The target was a DUF5082 domain-containing protein from Enterococcus, or possibly one domain of it. Its site was a largely hydrophobic surface formed by two helices and the loop joining them.

Target sequence: MGTVEKQRKLQDLEEQFYQNKRQIHRQQEEIDHQLVNFRKETGQLVQKIMYLTKNDHWDSRQFYHQMEAIDRNLIHTAQNYARQLEEKEQELTRSYRKETERINETNY

Starting design, a minibinder of 81 residues: FSFKFDDDDDDDDDDDDDDDDGDLSIEEIIKLFKQLTDDLNDIKDEFSKAYKDDPEKLKVIMYDLDEIFERFKRLFKFFMQ

Modelled complex:
């Protein structure tokens, strides 16, 4: 049997687990929002510069390609951060399952 | 042949592959944003040379480039927290 104490420990563990999991999901959502906003606002400014220079002797395509490279590097960095958050959630889940098993095997 | 081998498997190469996946280090983020800053400054220099004789248009272009730089700094602060 589990005692009343065992059931309280499992409930506390479950509440902590889902609270931590929600925080990770909030961080993932914030990465997406920050990246989307950055790309939208920066893209508008890049297009404005492209328009200002389109009839000039200066070739604006090099500028556009330079900004595309910067954008790709930022996307890559955000993807690495999101992947680290996914790994953190997997570790959180493994730790939760391991601790749940330990509590269930403990006699109180 | 029987006692070989409860423990035979040498898949416990313990440590080498995982360090690189673990954390996006603060040093790597700083290095990335230093490179992005250098790239943007190079772009500003190119525009300064190209529009030396058109200071009013250069002023408008530089204002927009400075806005892009401020957005980079804001994103950098987010990654650094």
């Amino acid at each position: 049997m589990g005692t009343v104490e065992k059931q309280r420990k499992l409930q506390d563990l479950e509440e902590q687990f889902y609270q931590n999991k929600r925080q990770i999901h909030r961080q993932q959502e914030e990465i997406d929002h920050q990246l989307v906003n950055f790309r939208k606002e920066t893209g508008q400014l890049v297009q404005k510069i492209m328009y200002l220079t389109k009839n000039d002797h200066w070739d604006s395509r090099q500028f556009y390609h330079q900004m595309e490279a910067i954008d790709r590097n930022l996307i890559h960095t955000a993807q690495n951060y999101a992947r680290q958050l996914e790994e953190k959630e997997q570790e959180l889940t493994r730790s939760y399952r391991k601790e749940t098993e330990r509590i269930n095997e403990t006699n109180y | 042949f029987s006692f070989k081998f409860d423990d035979d498997d040498d898949d416990d190469d313990d440590d080498d592959d995982d360090d690189d996946d673990g954390d996006l280090s603060i040093e790597e983020i700083i290095k990335l944003f230093k490179q992005l800053t250098d790239d943007l400054n190079d772009i500003k220099d190119e525009f300064s040379k190209a529009y030396k004789d058109d200071p009013e248009k250069l002023k408008v272009i530089m204002y927009d480039l400075d806005e892009i730089f401020e957005r980079f700094k804001r994103l950098f602060k987010f990654f650094m927290q």

All structures and binding outcomes here were computed, and no experimental affinity data support them.

An aspartate-rich loop preceded the binder's two helices. Helix 1 ran along target T77, L74, I70 and F63 to the loop residues D56 and W58. Helix 2 returned over target L52, I49, L45 and F38 to I31 and Y81, forming salt bridges with target K48 and E41. Each mutant of the binder was compared with the template, the best design up to that point.

## Mutant 1: E46P+R71I

With E46P+R71I on the binder, predicted binding fell far below the template's. In helix 2, R71 had lain against target F38 and E41, forming a salt bridge with the latter. Isoleucine kept the packing, while binder R74 took over the bridge and binder I68 lost target T42. Position 46, previously at the fringe, now touched target W58. Proline lacks the amide hydrogen a helix needs and may have strained helix 1, but neither mutation was tested alone.

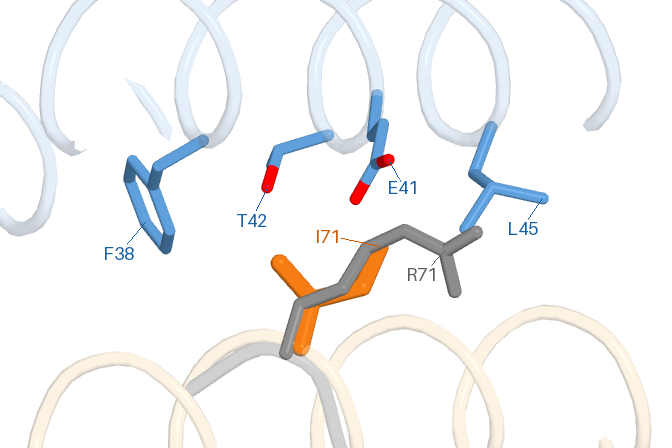
R71I beside target F38, E41, T42 and L45, with the old side chain gray, the new one orange and target residues blue. In every panel, a dashed line is a polar contact in that particular model; the text follows the consensus of the predictions, so the two can differ.

## Mutant 2: D6F

Predicted affinity after D6F was essentially unchanged. Neither aspartate nor phenylalanine at this loop position held a steady contact with the target, although binder L24 gained one with target Y81. An aromatic ring presumably offered little without a surface to cover.

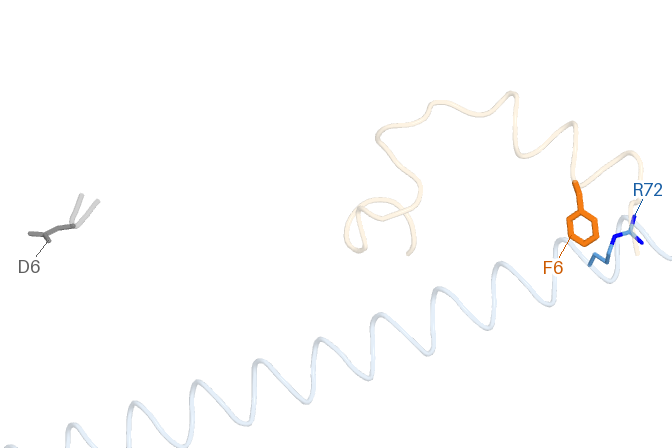
D6F and target R72, with the old binder laid onto the new pose.

## Mutant 3: D6F+F79L

The D6F+F79L mutant was predicted to perform like the template. Position 6 again found no partner. At the end of helix 2, F79 had rested on target T77, A78 and Y81, whereas leucine only grazed target I31 in a shifted pose. Since D6F alone was neutral, the ring's contacts appeared dispensable in this template.

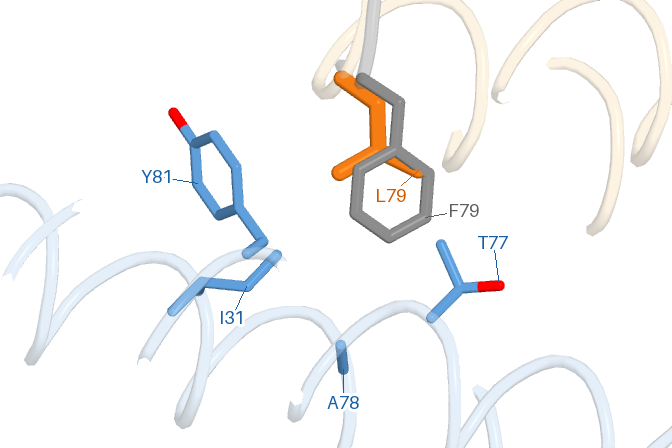
F79L with target I31, T77, A78 and Y81.

## Mutant 4: D21G+R71K

By the model's reckoning, D21G+R71K bound about as well as the template. Loop position 21 had no lasting target contact in either form. Lysine at 71, like arginine, offered a hydrocarbon stem tipped with positive charge. It preserved the packing on target F38 and E41 and the salt bridge, and also reached target L45.

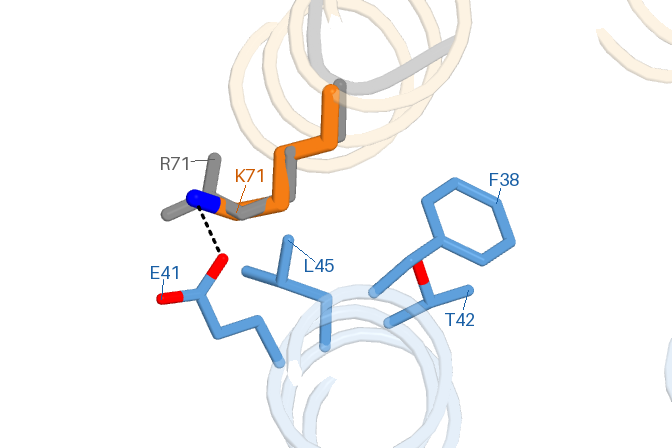
R71K among target F38, E41, T42 and L45.

## Mutant 5: R71K

R71K alone left predicted binding level with the template's. Lysine again paired with target E41 and touched target F38 and L45, while binder F72 lost target I70. Either basic residue evidently suited this spot, where an acid adjoined hydrophobic surface.

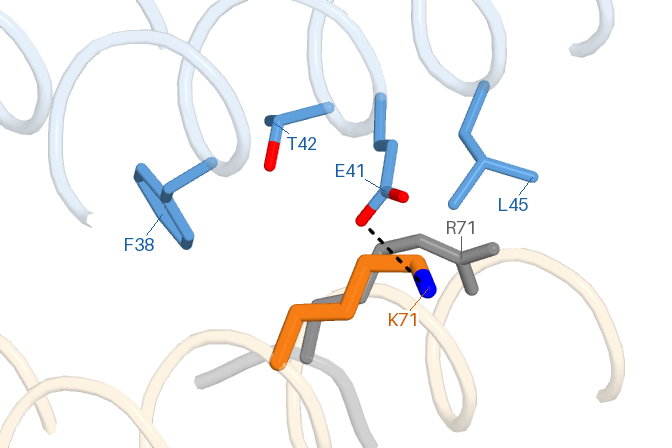
The single mutation R71K, with target F38, E41, T42 and L45.

## Mutant 6: I68V

Computed affinity after I68V was reduced. From the middle of helix 2, isoleucine had reached target T42, L45 and M67, bridging both target helices. Valine, one carbon smaller, kept the first two but lost M67. The position probably needed enough length to fill that space, as well as hydrophobicity.

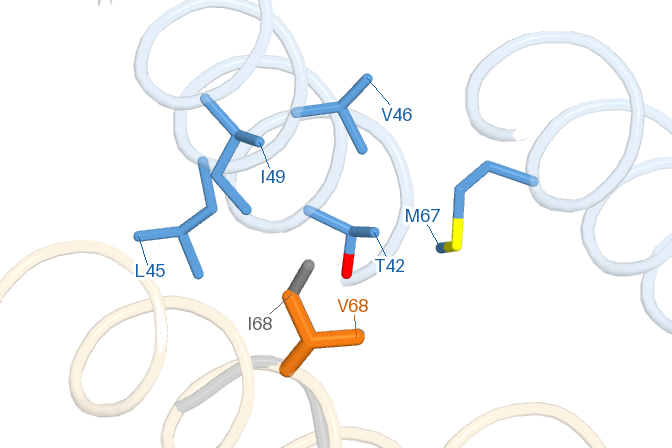
I68V with target T42, L45, V46, I49 and M67.

## Mutant 7: L24S+A50M

The L24S+A50M mutant was predicted to underperform the template. At the start of helix 1, the backbone hydrogen bond from position 24 to target Q84 disappeared. At the other end, methionine lay against target W58 as alanine had. Binder E46 gained a hydrogen bond to that tryptophan and binder F47 reached target T53, but binder Y51 lost target W58 and binder L36 lost target L74. The bulkier methionine may have crowded its neighbours, though either mutation could have caused the decline.

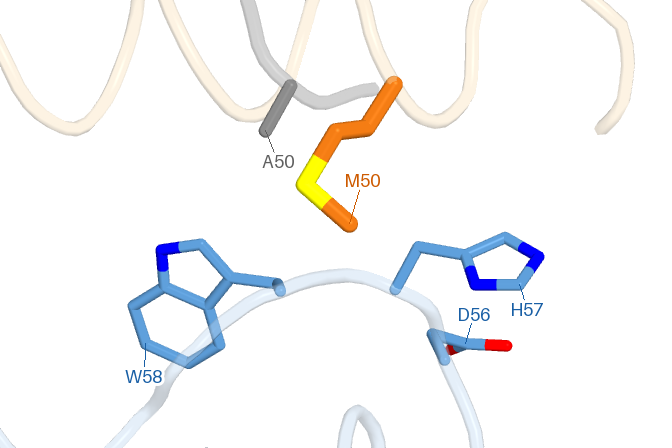
A50M beside target D56, H57 and W58.

## Mutant 8: I61F+F79W

In the model, I61F+F79W was a far weaker binder than the template. Both larger rings found partners. F61 in helix 2 pressed on target I49, L52 and T53, which isoleucine had only brushed. W79 kept target T77 and A78, added L74, and traded packing on Y81 for a backbone hydrogen bond to it.

However, the pose shifted, with binder L65 losing target I49 and F63, and binder L36 losing target L74. Added bulk at one or both positions may have pried the helices from their seat.

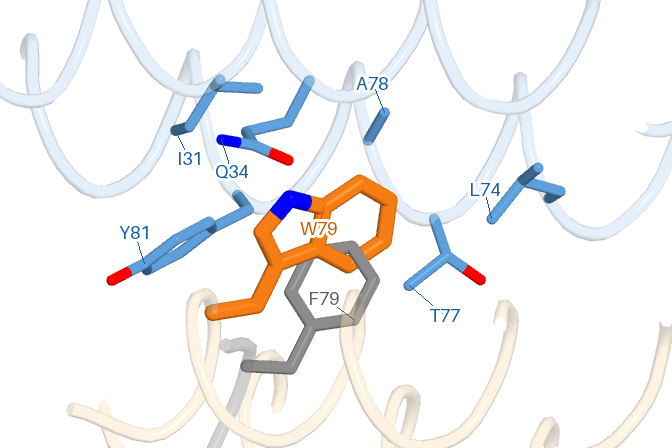
F79W with target I31, Q34, L74, T77, A78 and Y81.

## Mutant 9: F78V

F78V raised predicted binding above the template's. Near the end of helix 2, valine touched the same target residues as phenylalanine: E30, I31 and Q34. The differences lay around it. Binder L75 gained target L35, binder I29 gained target Y81, and binder F79 moved from target Y81 to I31. The smaller side chain plausibly let its neighbours settle more closely. This mutant became the template.

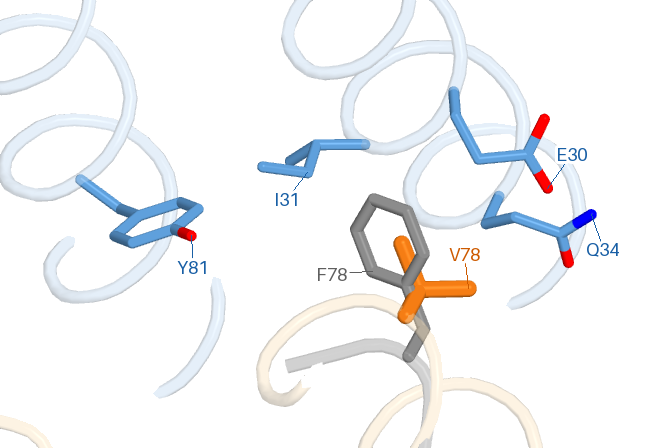
F78V with target E30, I31, Q34 and Y81.

## Mutant 10: I68T

Predicted affinity after I68T dropped sharply. Threonine retained only target L45, giving up T42 and M67. The pose moved, and binder A50, D64 and L65 lost target W58, I49 and F63, respectively. Threonine is about the size of valine but carries a hydroxyl, so the larger penalty suggested a cost for polarity on top of the cost for shortening.

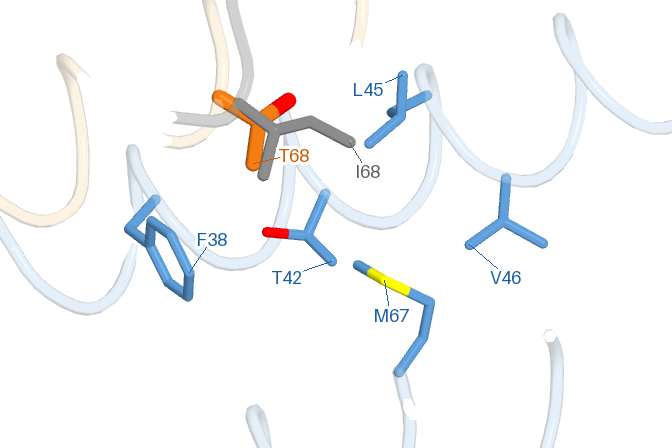
I68T among target F38, T42, L45, V46 and M67.

## Mutant 11: F5L+G22K

The F5L+G22K mutant was expected to match the template. Loop position 5 stayed off the target. G22, opening helix 1, had only skimmed target N80 and R83, and lysine formed no steady contact, so there was apparently little to lose.

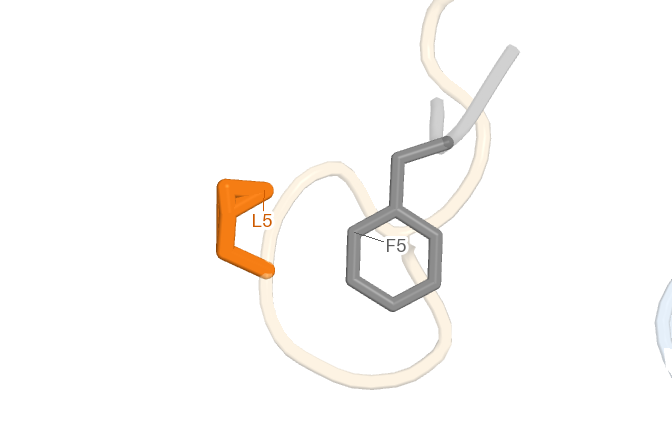
F5L, with the old binder laid onto the new pose and no target residue near enough to draw.

## Mutant 12: D18P+F69K

The model rated D18P+F69K a stronger binder than the template. Neither loop position 18 nor position 69 in helix 2 held a steady target contact, before or after. Binder F79 regained target Y81, but the contacts did not otherwise explain the gain. Proline may have restricted the loop, or lysine may have suited a position outside the interface better than an aromatic ring. Both mutations were carried into the new template.

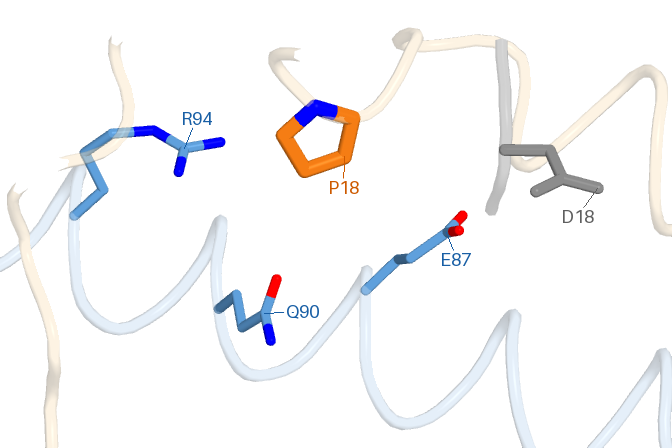
D18P with target E87, Q90 and R94, the old binder laid onto the new pose.

## Mutant 13: D8G

D8G made no appreciable difference to predicted binding. Loop position 8 remained free of the target. In a shifted pose, binder L24 reached target N80, while binder D23 approached the like-charged target E87. These changes may have been minor or may have offset each other.

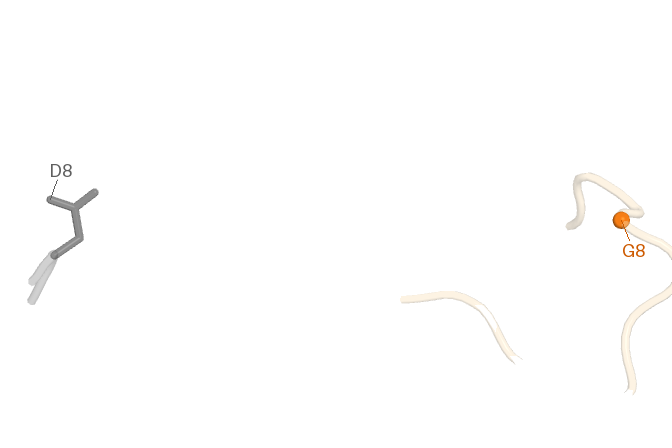
D8G, with the old binder laid onto the new pose and no target residue within drawing range.

## Mutant 14: F47A+V78T

Computed affinity after F47A+V78T was about the same as the template's. F47 in helix 1 had spanned target I49, W58 and F63, of which alanine kept only W58. Threonine at 78 preserved valine's packing on target E30, I31 and Q34, along with the backbone hydrogen bond to target Q27 present in this template. These mostly polar surroundings may have accommodated a hydroxyl more readily than those of position 68.

The pose shifted, bringing binder I61 onto target T53, with binder D23 and L24 making the same approaches as in mutant 13. Repacking may have compensated for the missing ring, but the mutations were not separated.

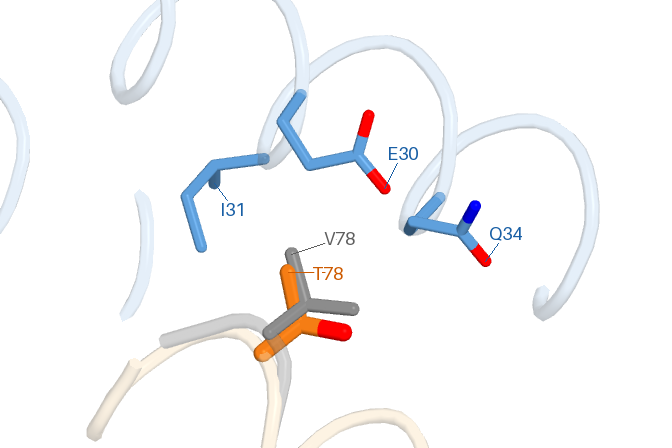
V78T against target E30, I31 and Q34.

## Mutant 15: F5L

F5L alone was predicted to perform on a par with the template. Neither hydrophobic side chain engaged the target from this loop position, consistent with mutant 11.

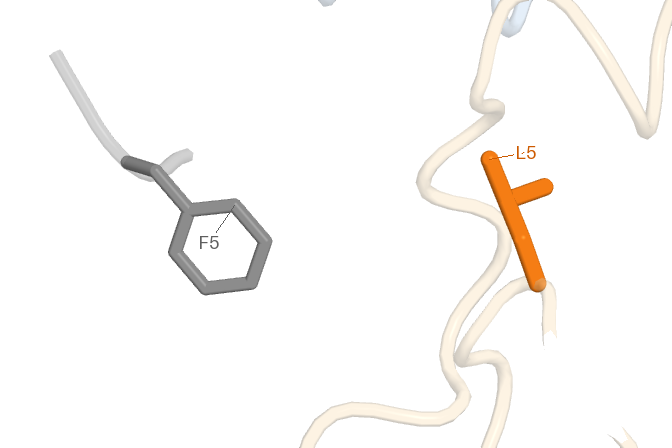
The single mutation F5L, with the old binder laid onto the new pose and no target residue close by.

## Mutant 16: D11A

By the model's estimate, D11A was as good a binder as the template. The loop acid it removed had no steady partner on the target, and alanine found none. The pose shifted, again placing binder D23 near target E87 and binder L24 on target N80. Recurring with unrelated mutations, this arrangement probably said little about any of them.

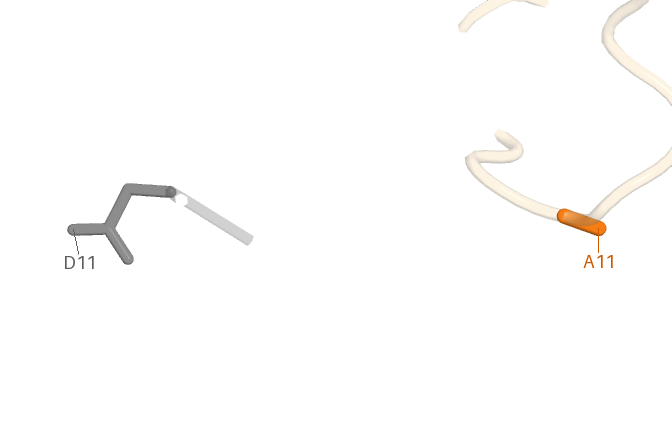
D11A, with the old binder laid onto the new pose and no target residue near enough to show.

## Mutant 17: D11E+P18E

With D11E+P18E, predicted binding stayed flat relative to the template. Both loop positions remained without steady target contacts. Returning an acid to position 18 did not undo the gain of mutant 12, which hinted that F69K mattered more, although it was never tested alone.

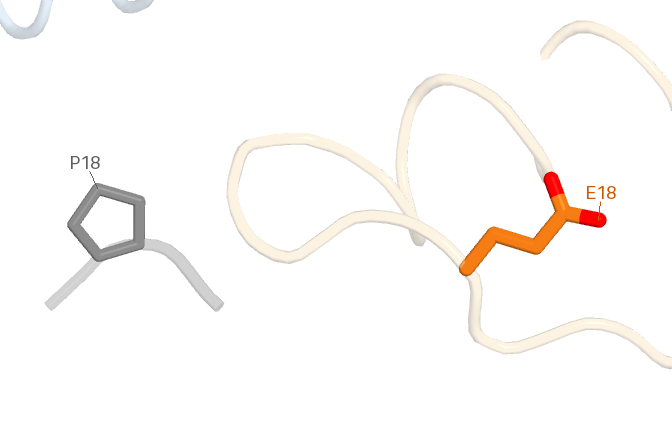
P18E, with the old binder laid onto the new pose and no target residue close enough to draw.

## What the target wanted

The best design was mutant 12, carrying D18P+F69K+F78V. It was predicted to bind better than the starting design, and its interface was modelled with confidence.

Final sequence: FSFKFDDDDDDDDDDDDPDDDGDLSIEEIIKLFKQLTDDLNDIKDEFSKAYKDDPEKLKVIMYDLDEIKERFKRLFKVFMQ

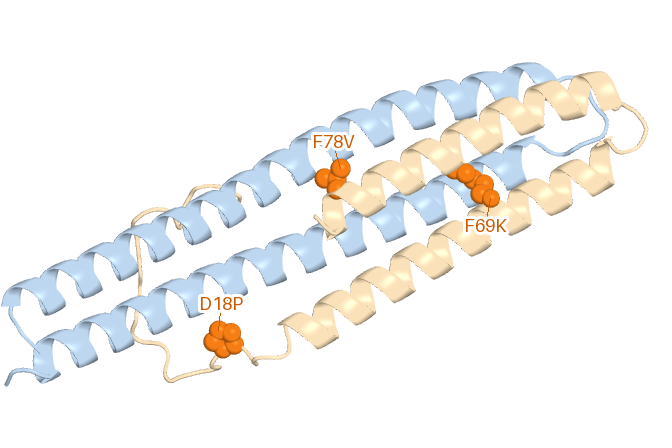
The final complex, with the target pale blue, the binder pale orange and side chains that differ from the start as orange spheres.

The predictions favored a continuous hydrophobic face across both binder helices. The clearest requirement was at binder position 68, where isoleucine reached target T42, L45 and M67 and shorter or polar replacements fared worse. Binder L36, L40, I43, L65 and L75 extended that face, though none was varied. Binder F47 covered target I49, W58 and F63, but proved replaceable alongside V78T.

At the margins, the predictions favored compact valine over phenylalanine at binder position 78 and accepted arginine or lysine at 71, opposite target E41. Binder Y51 and K57, both left unvaried, supplied polar contacts to target D56. Most changes in the long loop made little difference.

Besides shrinking position 68, the changes to avoid were proline within helix 1 combined with loss of the charge at 71, larger rings at 61 and 79 together, and L24S+A50M. Each was judged only as a pair. In these models, new contacts from bulkier side chains did not ensure a gain when established packing was lost elsewhere.